# A nanobody against 3-ketoacyl-ACP reductase

Exposed aromatic and aliphatic side chains lie among aspartates and lysines at this site on 3-ketoacyl-ACP reductase from Pseudomonadota. A nanobody must cover nonpolar surface, spread across loops and helices, while leaving each nearby charge either a partner or access to water.

Target sequence: MTVIVTGAAGVLGGAVCKHLTTQKQQVIGVDLVAPGNDLKGLKSIIVGVDLTKTEAVEAAIARHISPDEEIDGLVNIAGGFVWIPTRDADTETWAKMHAMNFQTTLNMTRAVLPRLKPGRGSIVNIGAFAALRAGTGMGPYTASKAAVAKLTEALSEELKADRIRVNAILPSIIDTPANRKDMPDADFASWVRPQEIAEAIGFLLSPKASGVTGALLPVVGRV

Starting nanobody: QVQLVESGGGLVQAGGSLRLSCGASGTKSSFIQMGWYRQASGKQRELVASINNKEFEIYADSVKGRFTISRDNAKNTVYLQMNSLKPEDTAVYYCKAVSMRDEEFDEYWGQGTQVTVSS

Predicted structure:
């Protein structure tokens, strides 16, 4: 299988790329910046792509992926987070979160969709568990992740005739070095591990998930 | 006890510059968000600039292009470089920090530092 993974330079994207390559899959990584040197065995790495820009994404896909190359999966991981109360957030902050979390997913999906293999294609998006019920300061972030969830549901219905599945993972707090530094006294064992999310993504990409489309799957550790 | 201490305020002529800093003490936790707010006499407190722990920056429209926020995560310190100051920038400037504890967020405020811009 050939799978495109966005956000490949990040902790979660790197873990997904590593998991898929360990499963002997062909992985094309996509990110604005180059992944770290620990990410080996990728089919290719496309760097310098601002996924918020429709034309940049279309150009990058056309330049790096042959029109004849069939793609089996797309994993949309690229995103961002901010905490800010609504009173303090200007409309640009809302637009930035929408761009980083939703527009990136939409742009990549539109650019890759013509190359997805009918009957076997699978798209996995990353929502957020916190977007099911937003708390204080979570407005811009959770609104953008809720939009990803709705795109997932709508697109899954639209692509049923093509037999292309579209699902999302809803993670909770992910166990990363940055999060451990931010919360050094937390119970890290309760957090979801990047590998646990990667395993769920691998399942949703696989033929074993052939009956699964339109799902919003919490992967939350013990949180 | 988390304590935020601002410094760098003062009196400056219009067109001048000031650099505010705010250090945090009383915690080993990092802050997911740090920022600067201001309150002019007779007005509500308003956001000036905010920066998360990944250096995502937010600015009020009134200060874009003139003010720059930065942080030093190792020192739990946030800075505000204020250039091209105008009399309407006169206010008490407050430091704010936000920590995350499990699924809850705690907000902390400094005591404020006066910035006065004369024409």
């Amino acid at each position: 299988m050939t799978v495109i993974v966005t956000g490949a330079a990040g902790v979660l994207g790197g873990a997904v790329c590593k998991h898929l390559t360990t499963q002997k899959q062909q992985v094309i990584g996509v990110d604005l910046v180059a992944p770290g040197n620990d990410l080996k065995g990728l089919k290719s790495i496309i760097v310098g792509v601002d996924l918020t820009k429709t034309e940049a994404v279309e150009a990058a896909i056309a330049r790096h992926i042959s029109p004849d190359e069939e793609i089996d999966g797309l994993v949309n991981i690229a995103g961002g987070f901010v905490w800010i109360p609504t009173r303090d957030a200007d409309t640009e902050t809302w637009a930035k979160m929408h761009a980083m979390n939703f527009q990136t997913t939409l742009n990549m999906t539109r650019a890759v969709l013509p190359r997805l293999k009918p009957g076997r294609g699978s798209i996995v998006n990353i929502g957020a568990f916190a977007a099911l019920r937003a708390g204080t300061g979570m407005g811009p972030y959770t609104a953008s992740k809720a939009a990803v969830a709705k795109l997932t549901e709508a697109l899954s219905e639209e692509l049923k005739a093509d037999r292309i599945r579209v699902n999302a993972i809803l993670p909770s707090i992910i166990d990363t070095p940055a999060n451990r530094k931010d919360m050094p006294d937390a119970d890290f064992a309760s957090w979801v591990r990047p590998q646990e999310i990667a395993e769920a993504i691998g399942f949703l990409l696989s033929p074993k998930a052939s009956g699964v489309t339109g799902a919003l799957l919490p992967v939350v550790g013990r949180v | 006890q988390v304590q935020l201490v601002e410094s760098g305020g003062g009196l400056v002529q219009a067109g001048g510059s000031l650099r505010l800093s705010c250090g945090a003490s009383g915690t080993k936790s990092s802050f997911i968000q740090m920022g600067w707010y201001r309150q002019a006499s007779g007005k509500q407190r308003e956001l000036v600039a905010s920066i998360n722990n990944k250096e995502f920056e937010i600015y009020a429209d009134s200060v874009k292009g003139r003010f720059t926020i930065s942080r030093d995560n190792a020192k739990n310190t946030v800075y505000l470089q204020m250039n091209s100051l105008k009399p309407e920038d006169t206010a008490v400037y407050y430091c704010k920090a936000v920590s995350m504890r499990d699924e809850e967020f705690d907000e902390y405020w400094g005591q404020g530092t006066q910035v006065t811009v004369s024409s």

All structures and effects here are computed, with a prediction rather than an experiment deciding each outcome.

At the start, binder I32, V98, F105 and E107 surround target W83. Binder S30 and N53 hydrogen-bond to the target's K181 backbone and D182 respectively, while binder F56 and I58 rest against target V82 and I84. This design is the initial running best.

## CDR1 and its neighbours

Think of S29N+K96R as a downgrade to predicted binding. Binder S29 sits against target P184, whereas asparagine only grazes P184 and D185. Binder position 96 stays marginal to target W83, P85 and D88 with either side chain. The looser fit at 29 may matter, but the two changes are not separated.

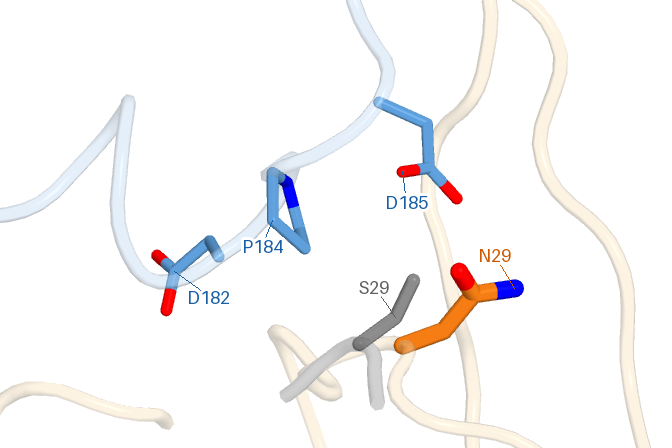
S29N near target D182, P184 and D185, with the old side chain gray, the new one orange and target residues blue. The close-ups each come from a single predicted structure, whose polar contacts are dashed; a bond that most other predictions lack is treated as absent in the text.

The predicted binding outlook for S30R+N53Y+M100Y is likely negative. Binder R30 gains a salt bridge to target D182, Y53 shifts its hydrogen bond from D182 to N179, and Y100 reaches target I173 as well as M183. These plausible contacts do not explain the decline.

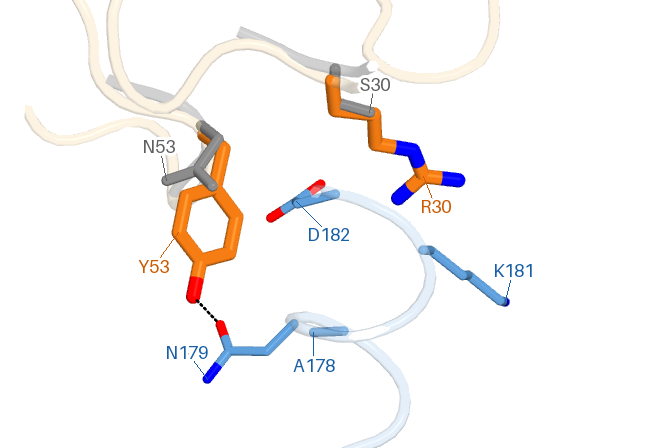
S30R+N53Y beside target A178, N179, K181 and D182.

Swap in S29A and the nanobody is expected to bind much like the running best. Alanine keeps serine's contact with target P184, suggesting that the hydroxyl is dispensable. The change is not kept.

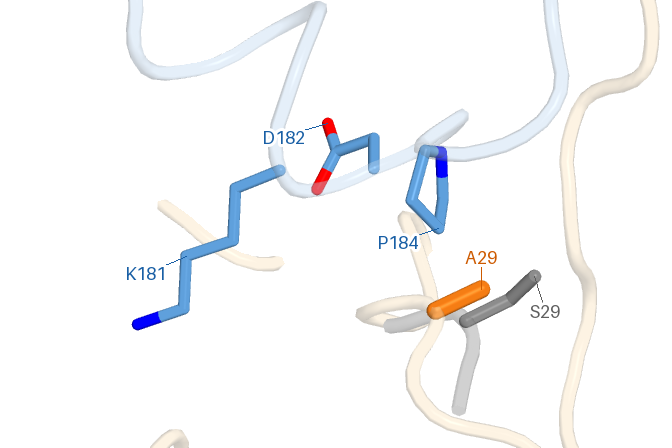
S29A with target K181, D182 and P184.

The F56L+E103V variant is predicted to bind about as well as the running best. In CDR2, leucine exchanges the ring's contacts with target V82, K96 and M97 for one with target M100. In CDR3, valine loosens the contact with target V223. New hydrogen bonds from binder S30 may compensate, and neither change is carried forward.

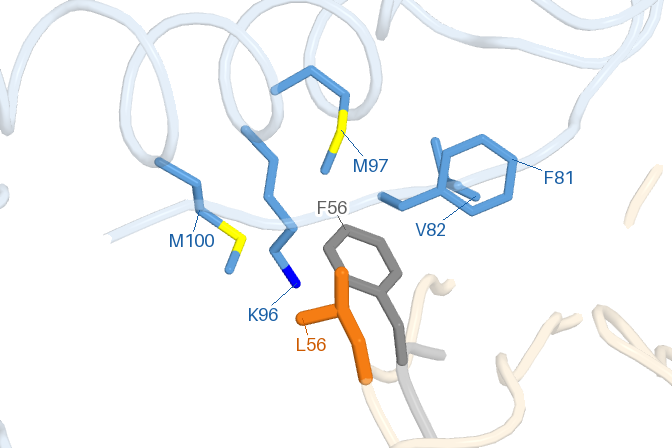
F56L among target F81, V82, K96, M97 and M100.

Think of K28A+I32L+Y59L as a step down in modelled binding. Binder positions 28 and 59 lose faint contacts, and L32 lies against target F81 instead of W83. Leaving the tryptophan may be the cost, despite new polar contacts elsewhere, though no single change is isolated. The starting design stands.

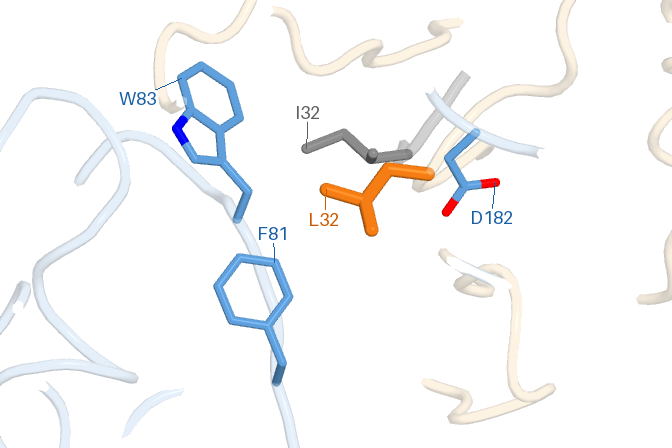
I32L with target F81, W83 and D182.

## Around target D182 and W83

For S30R+N53R, the computed binding outlook is likely positive. Where serine and asparagine offer neutral contacts, both arginines form salt bridges with target D182. Binder R30 also hydrogen-bonds to the target's A178 backbone. Pairing with the carboxylate appears to outweigh the nearby positive charge of target K181. Since S30R also occurs in a losing variant, its companions evidently matter. This pair becomes the running best.

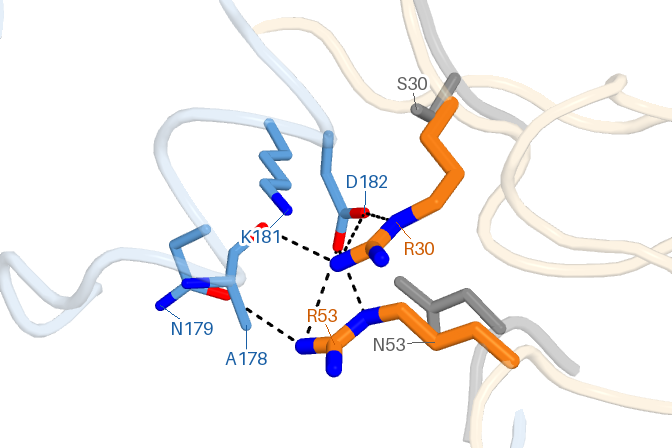
S30R+N53R beside target A178, N179, K181 and D182.

Swap in V98K and the nanobody ends up a far weaker binder in the prediction. Valine at this CDR3 position lies against target W83. With lysine, the complex cannot be placed reliably, so new contacts are unknown. A long, charged side chain probably fits poorly in this nonpolar cluster.

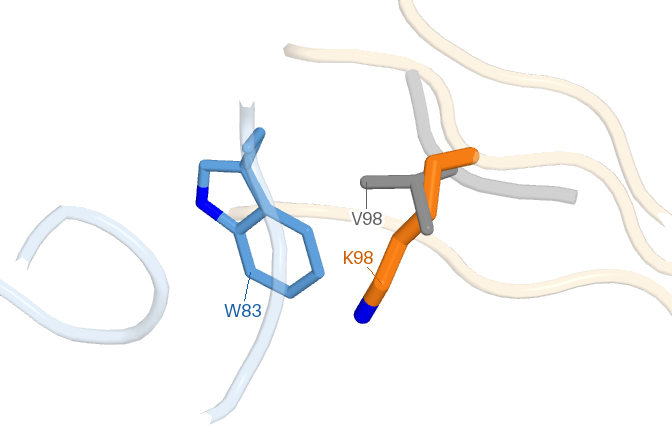
V98K and target W83.

The R30I+D102G variant is expected to bind less avidly than the running best. Isoleucine stays against target K181 but loses the D182 salt bridge and the A178 hydrogen bond. Glycine in CDR3 gives up aspartate's hydrogen bond to target W191. Either loss could contribute.

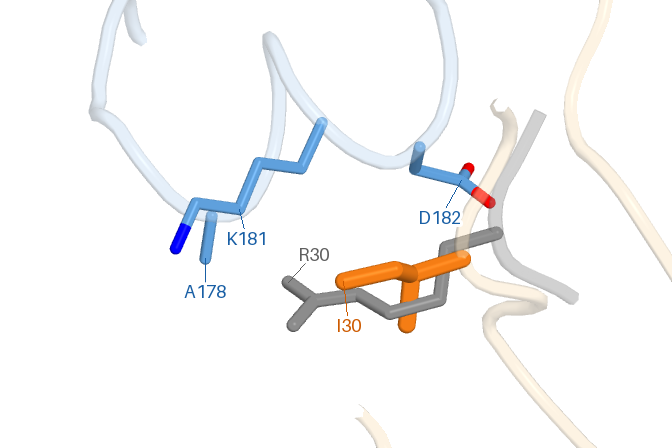
R30I with target A178, K181 and D182.

Think of M100R as an upgrade to predicted binding. Methionine here in CDR3 touches target I173 and M183, and arginine keeps only M183, while binder D102 picks up I173. The contacts do not clearly explain the gain, although added positive charge may suit this generally acidic site. M100R joins the running best.

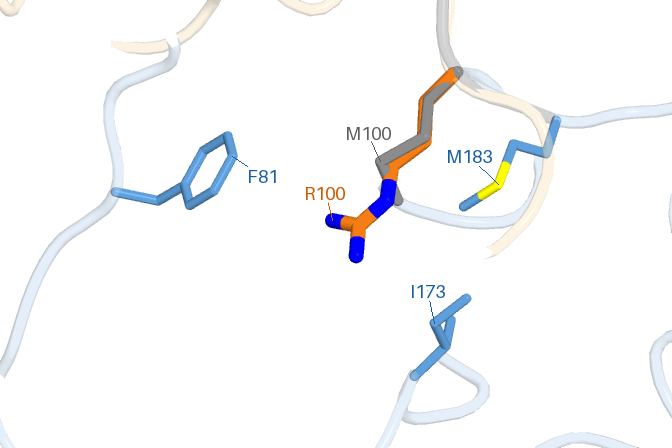
M100R near target F81, I173 and M183.

## CDR2 and the nonpolar surface beside W83

The modelled binding outlook for I58G+Y59R is likely negative. Glycine removes the side chain that covers target I84 and T93, and arginine, like tyrosine, only brushes target D90. Binder N52 also loses its backbone hydrogen bond to target F81, and binder K64 its salt bridge to D90. Lost nonpolar cover is one plausible cause.

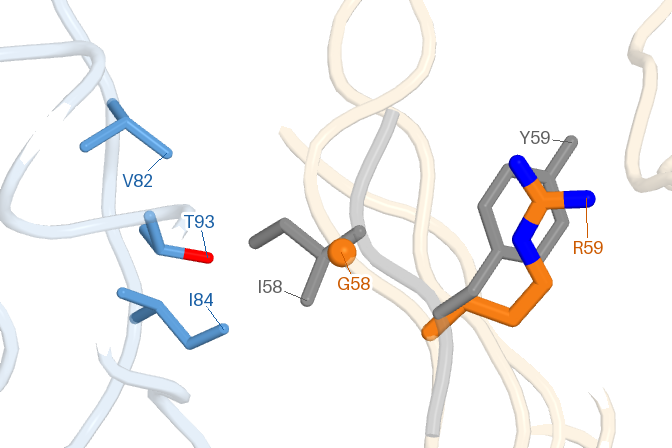
I58G+Y59R with target V82, I84 and T93.

Swap in R53I+F56E+F105M and predicted binding ends up weaker. Binder I53 loses arginine's bonds to target N179 and D182. E56 trades the ring's broad packing for a salt bridge with target K96, and M105 keeps target W83 but loses M138. One new ion pair apparently cannot repay these combined losses.

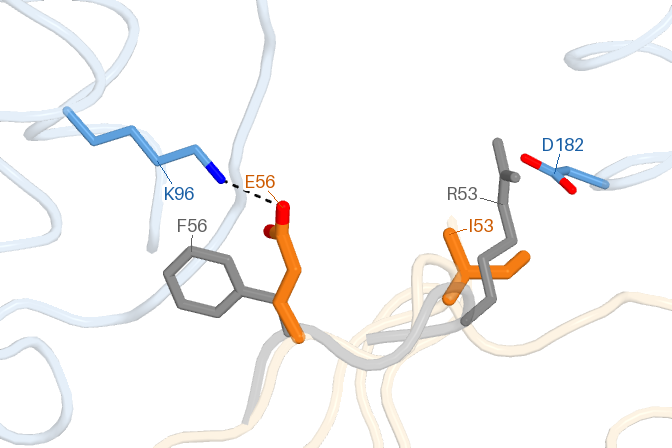
F56E+R53I with target K96 and D182, the old binder laid onto the new pose.

The Y59R+F105H variant is predicted to bind less avidly than the running best. Histidine keeps phenylalanine's contacts with target W83 and M138 and adds a hydrogen bond to W83, but a polar ring may cost more to bury. Y59R could also be responsible: it again scarcely reaches target D90, and binder K64 again loses its salt bridge there.

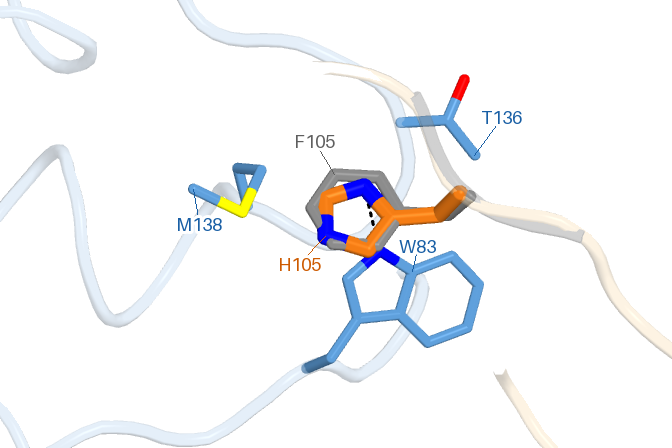
F105H beside target W83, T136 and M138.

## The target segment from I173 to W191

Think of D102Y as a neutral change for computed binding. Aspartate's hydrogen bond to target W191 disappears, while tyrosine keeps contact with I173 and reaches V223. The exchange seems roughly even, and the running best retains D102.

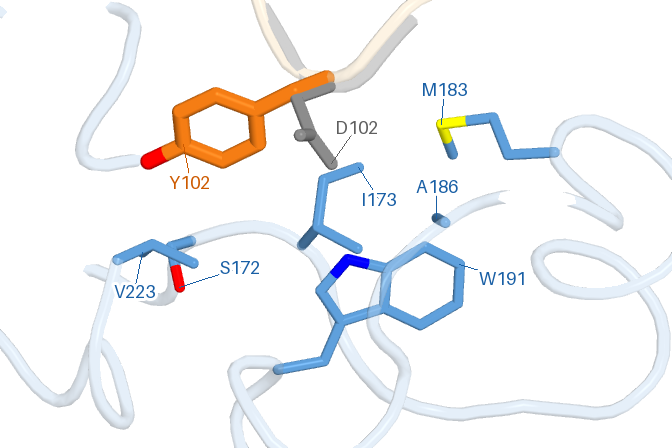
D102Y among target I173, A186, W191 and V223.

For N52S+R100P, the predicted binding outlook is likely negative. The shorter serine loses asparagine's hydrogen bond to the target's F81 backbone. Proline keeps contact with target M183 and adds D182, but removes a positive charge and restricts the CDR3 backbone. Either change may be at fault.

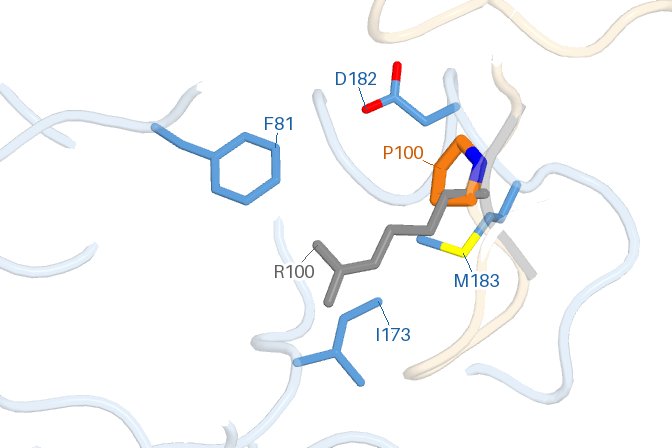
R100P near target F81, I173, D182 and M183.

Swap in R30G+I58G and the result is a weaker predicted binder. G30 merely skims target K181, D182 and P184, without arginine's salt bridge or hydrogen bonds, and G58 again uncovers target I84 and T93. Lost contacts and added flexibility are both plausible costs.

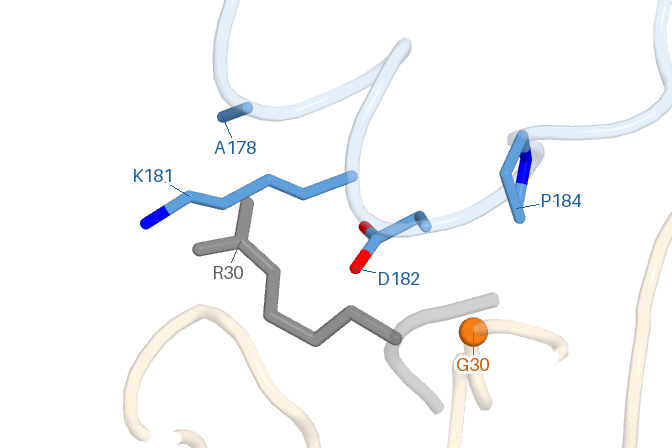
R30G with target A178, K181, D182 and P184.

The Q33F+R101Y+D102Y variant is expected to bind more avidly than the running best. Binder F33 lies against target W83 in place of glutamine's hydrogen bond to its backbone, a bond that binder N52 now supplies. Y101 rests on target A186, whereas arginine only grazes M183. Y102 loses aspartate's hydrogen bond to target W191 but nestles among I173, A186, W191 and V223, hydrogen-bonding to S190 and the D187 backbone. Because D102Y alone is neutral, the accompanying changes may seat it better or contribute directly. All three are carried forward.

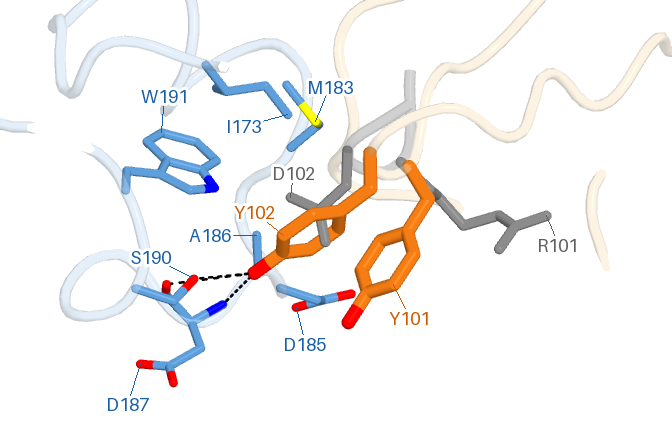
R101Y+D102Y among target I173, M183, A186, D187, S190 and W191.

Think of K28Y+Y102I+F105M as a large downgrade to predicted binding. Isoleucine retains only target V223 from tyrosine's network, and M105 again loses target M138. Binder position 28 remains peripheral. The losses at 102 are the most extensive and probably matter, though this variant does not isolate them.

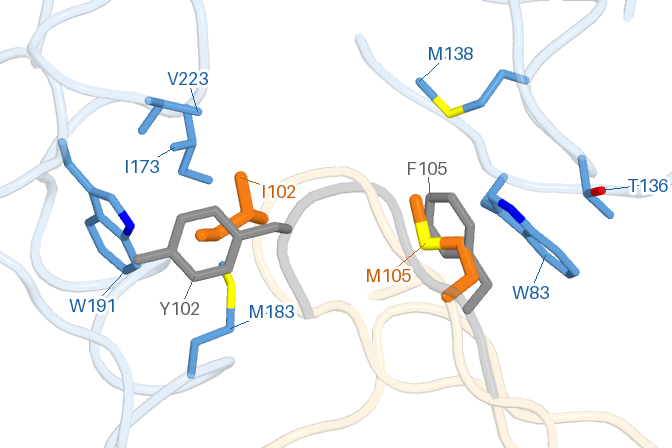
Y102I+F105M with target W83, M138, I173, W191 and V223.

## The whole interface

The best design overall carries S30R+Q33F+N53R+M100R+R101Y+D102Y. It is predicted to bind far better than the start, with a confidently modelled interface.

Its sequence: QVQLVESGGGLVQAGGSLRLSCGASGTKSRFIFMGWYRQASGKQRELVASINRKEFEIYADSVKGRFTISRDNAKNTVYLQMNSLKPEDTAVYYCKAVSRYYEEFDEYWGQGTQVTVSS

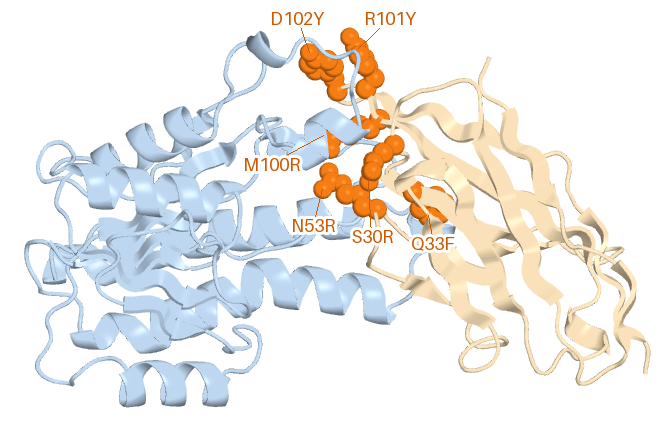
The final complex, with the target pale blue, the binder pale orange and side chains that differ from the start as orange spheres.

The predictions favor arginines together at binder positions 30 and 53, facing target D182, and arginine at 100 beside target M183, the one gain traced to a single change. They favor nonpolar cover for target W83 from binder I32, F33, V98 and F105. Introduced along with F33, tyrosines at 101 and 102 extend the interface across target A186 and W191. In CDR2, the best design keeps N52 for hydrogen bonding to the target backbone, and F56 and I58 for hydrophobic contact. Alanine is tolerated at binder 29, as is leucine at 56 alongside E103V.

Above all, the predictions argue against lysine at binder 98 and against the combination that strips the rings from 102 and 105. They also disfavor combinations that remove the arginines at 30, 53 or 100, cut 58 back to glycine, or put polar side chains at 56 or 105, even when a new hydrogen bond or salt bridge appears.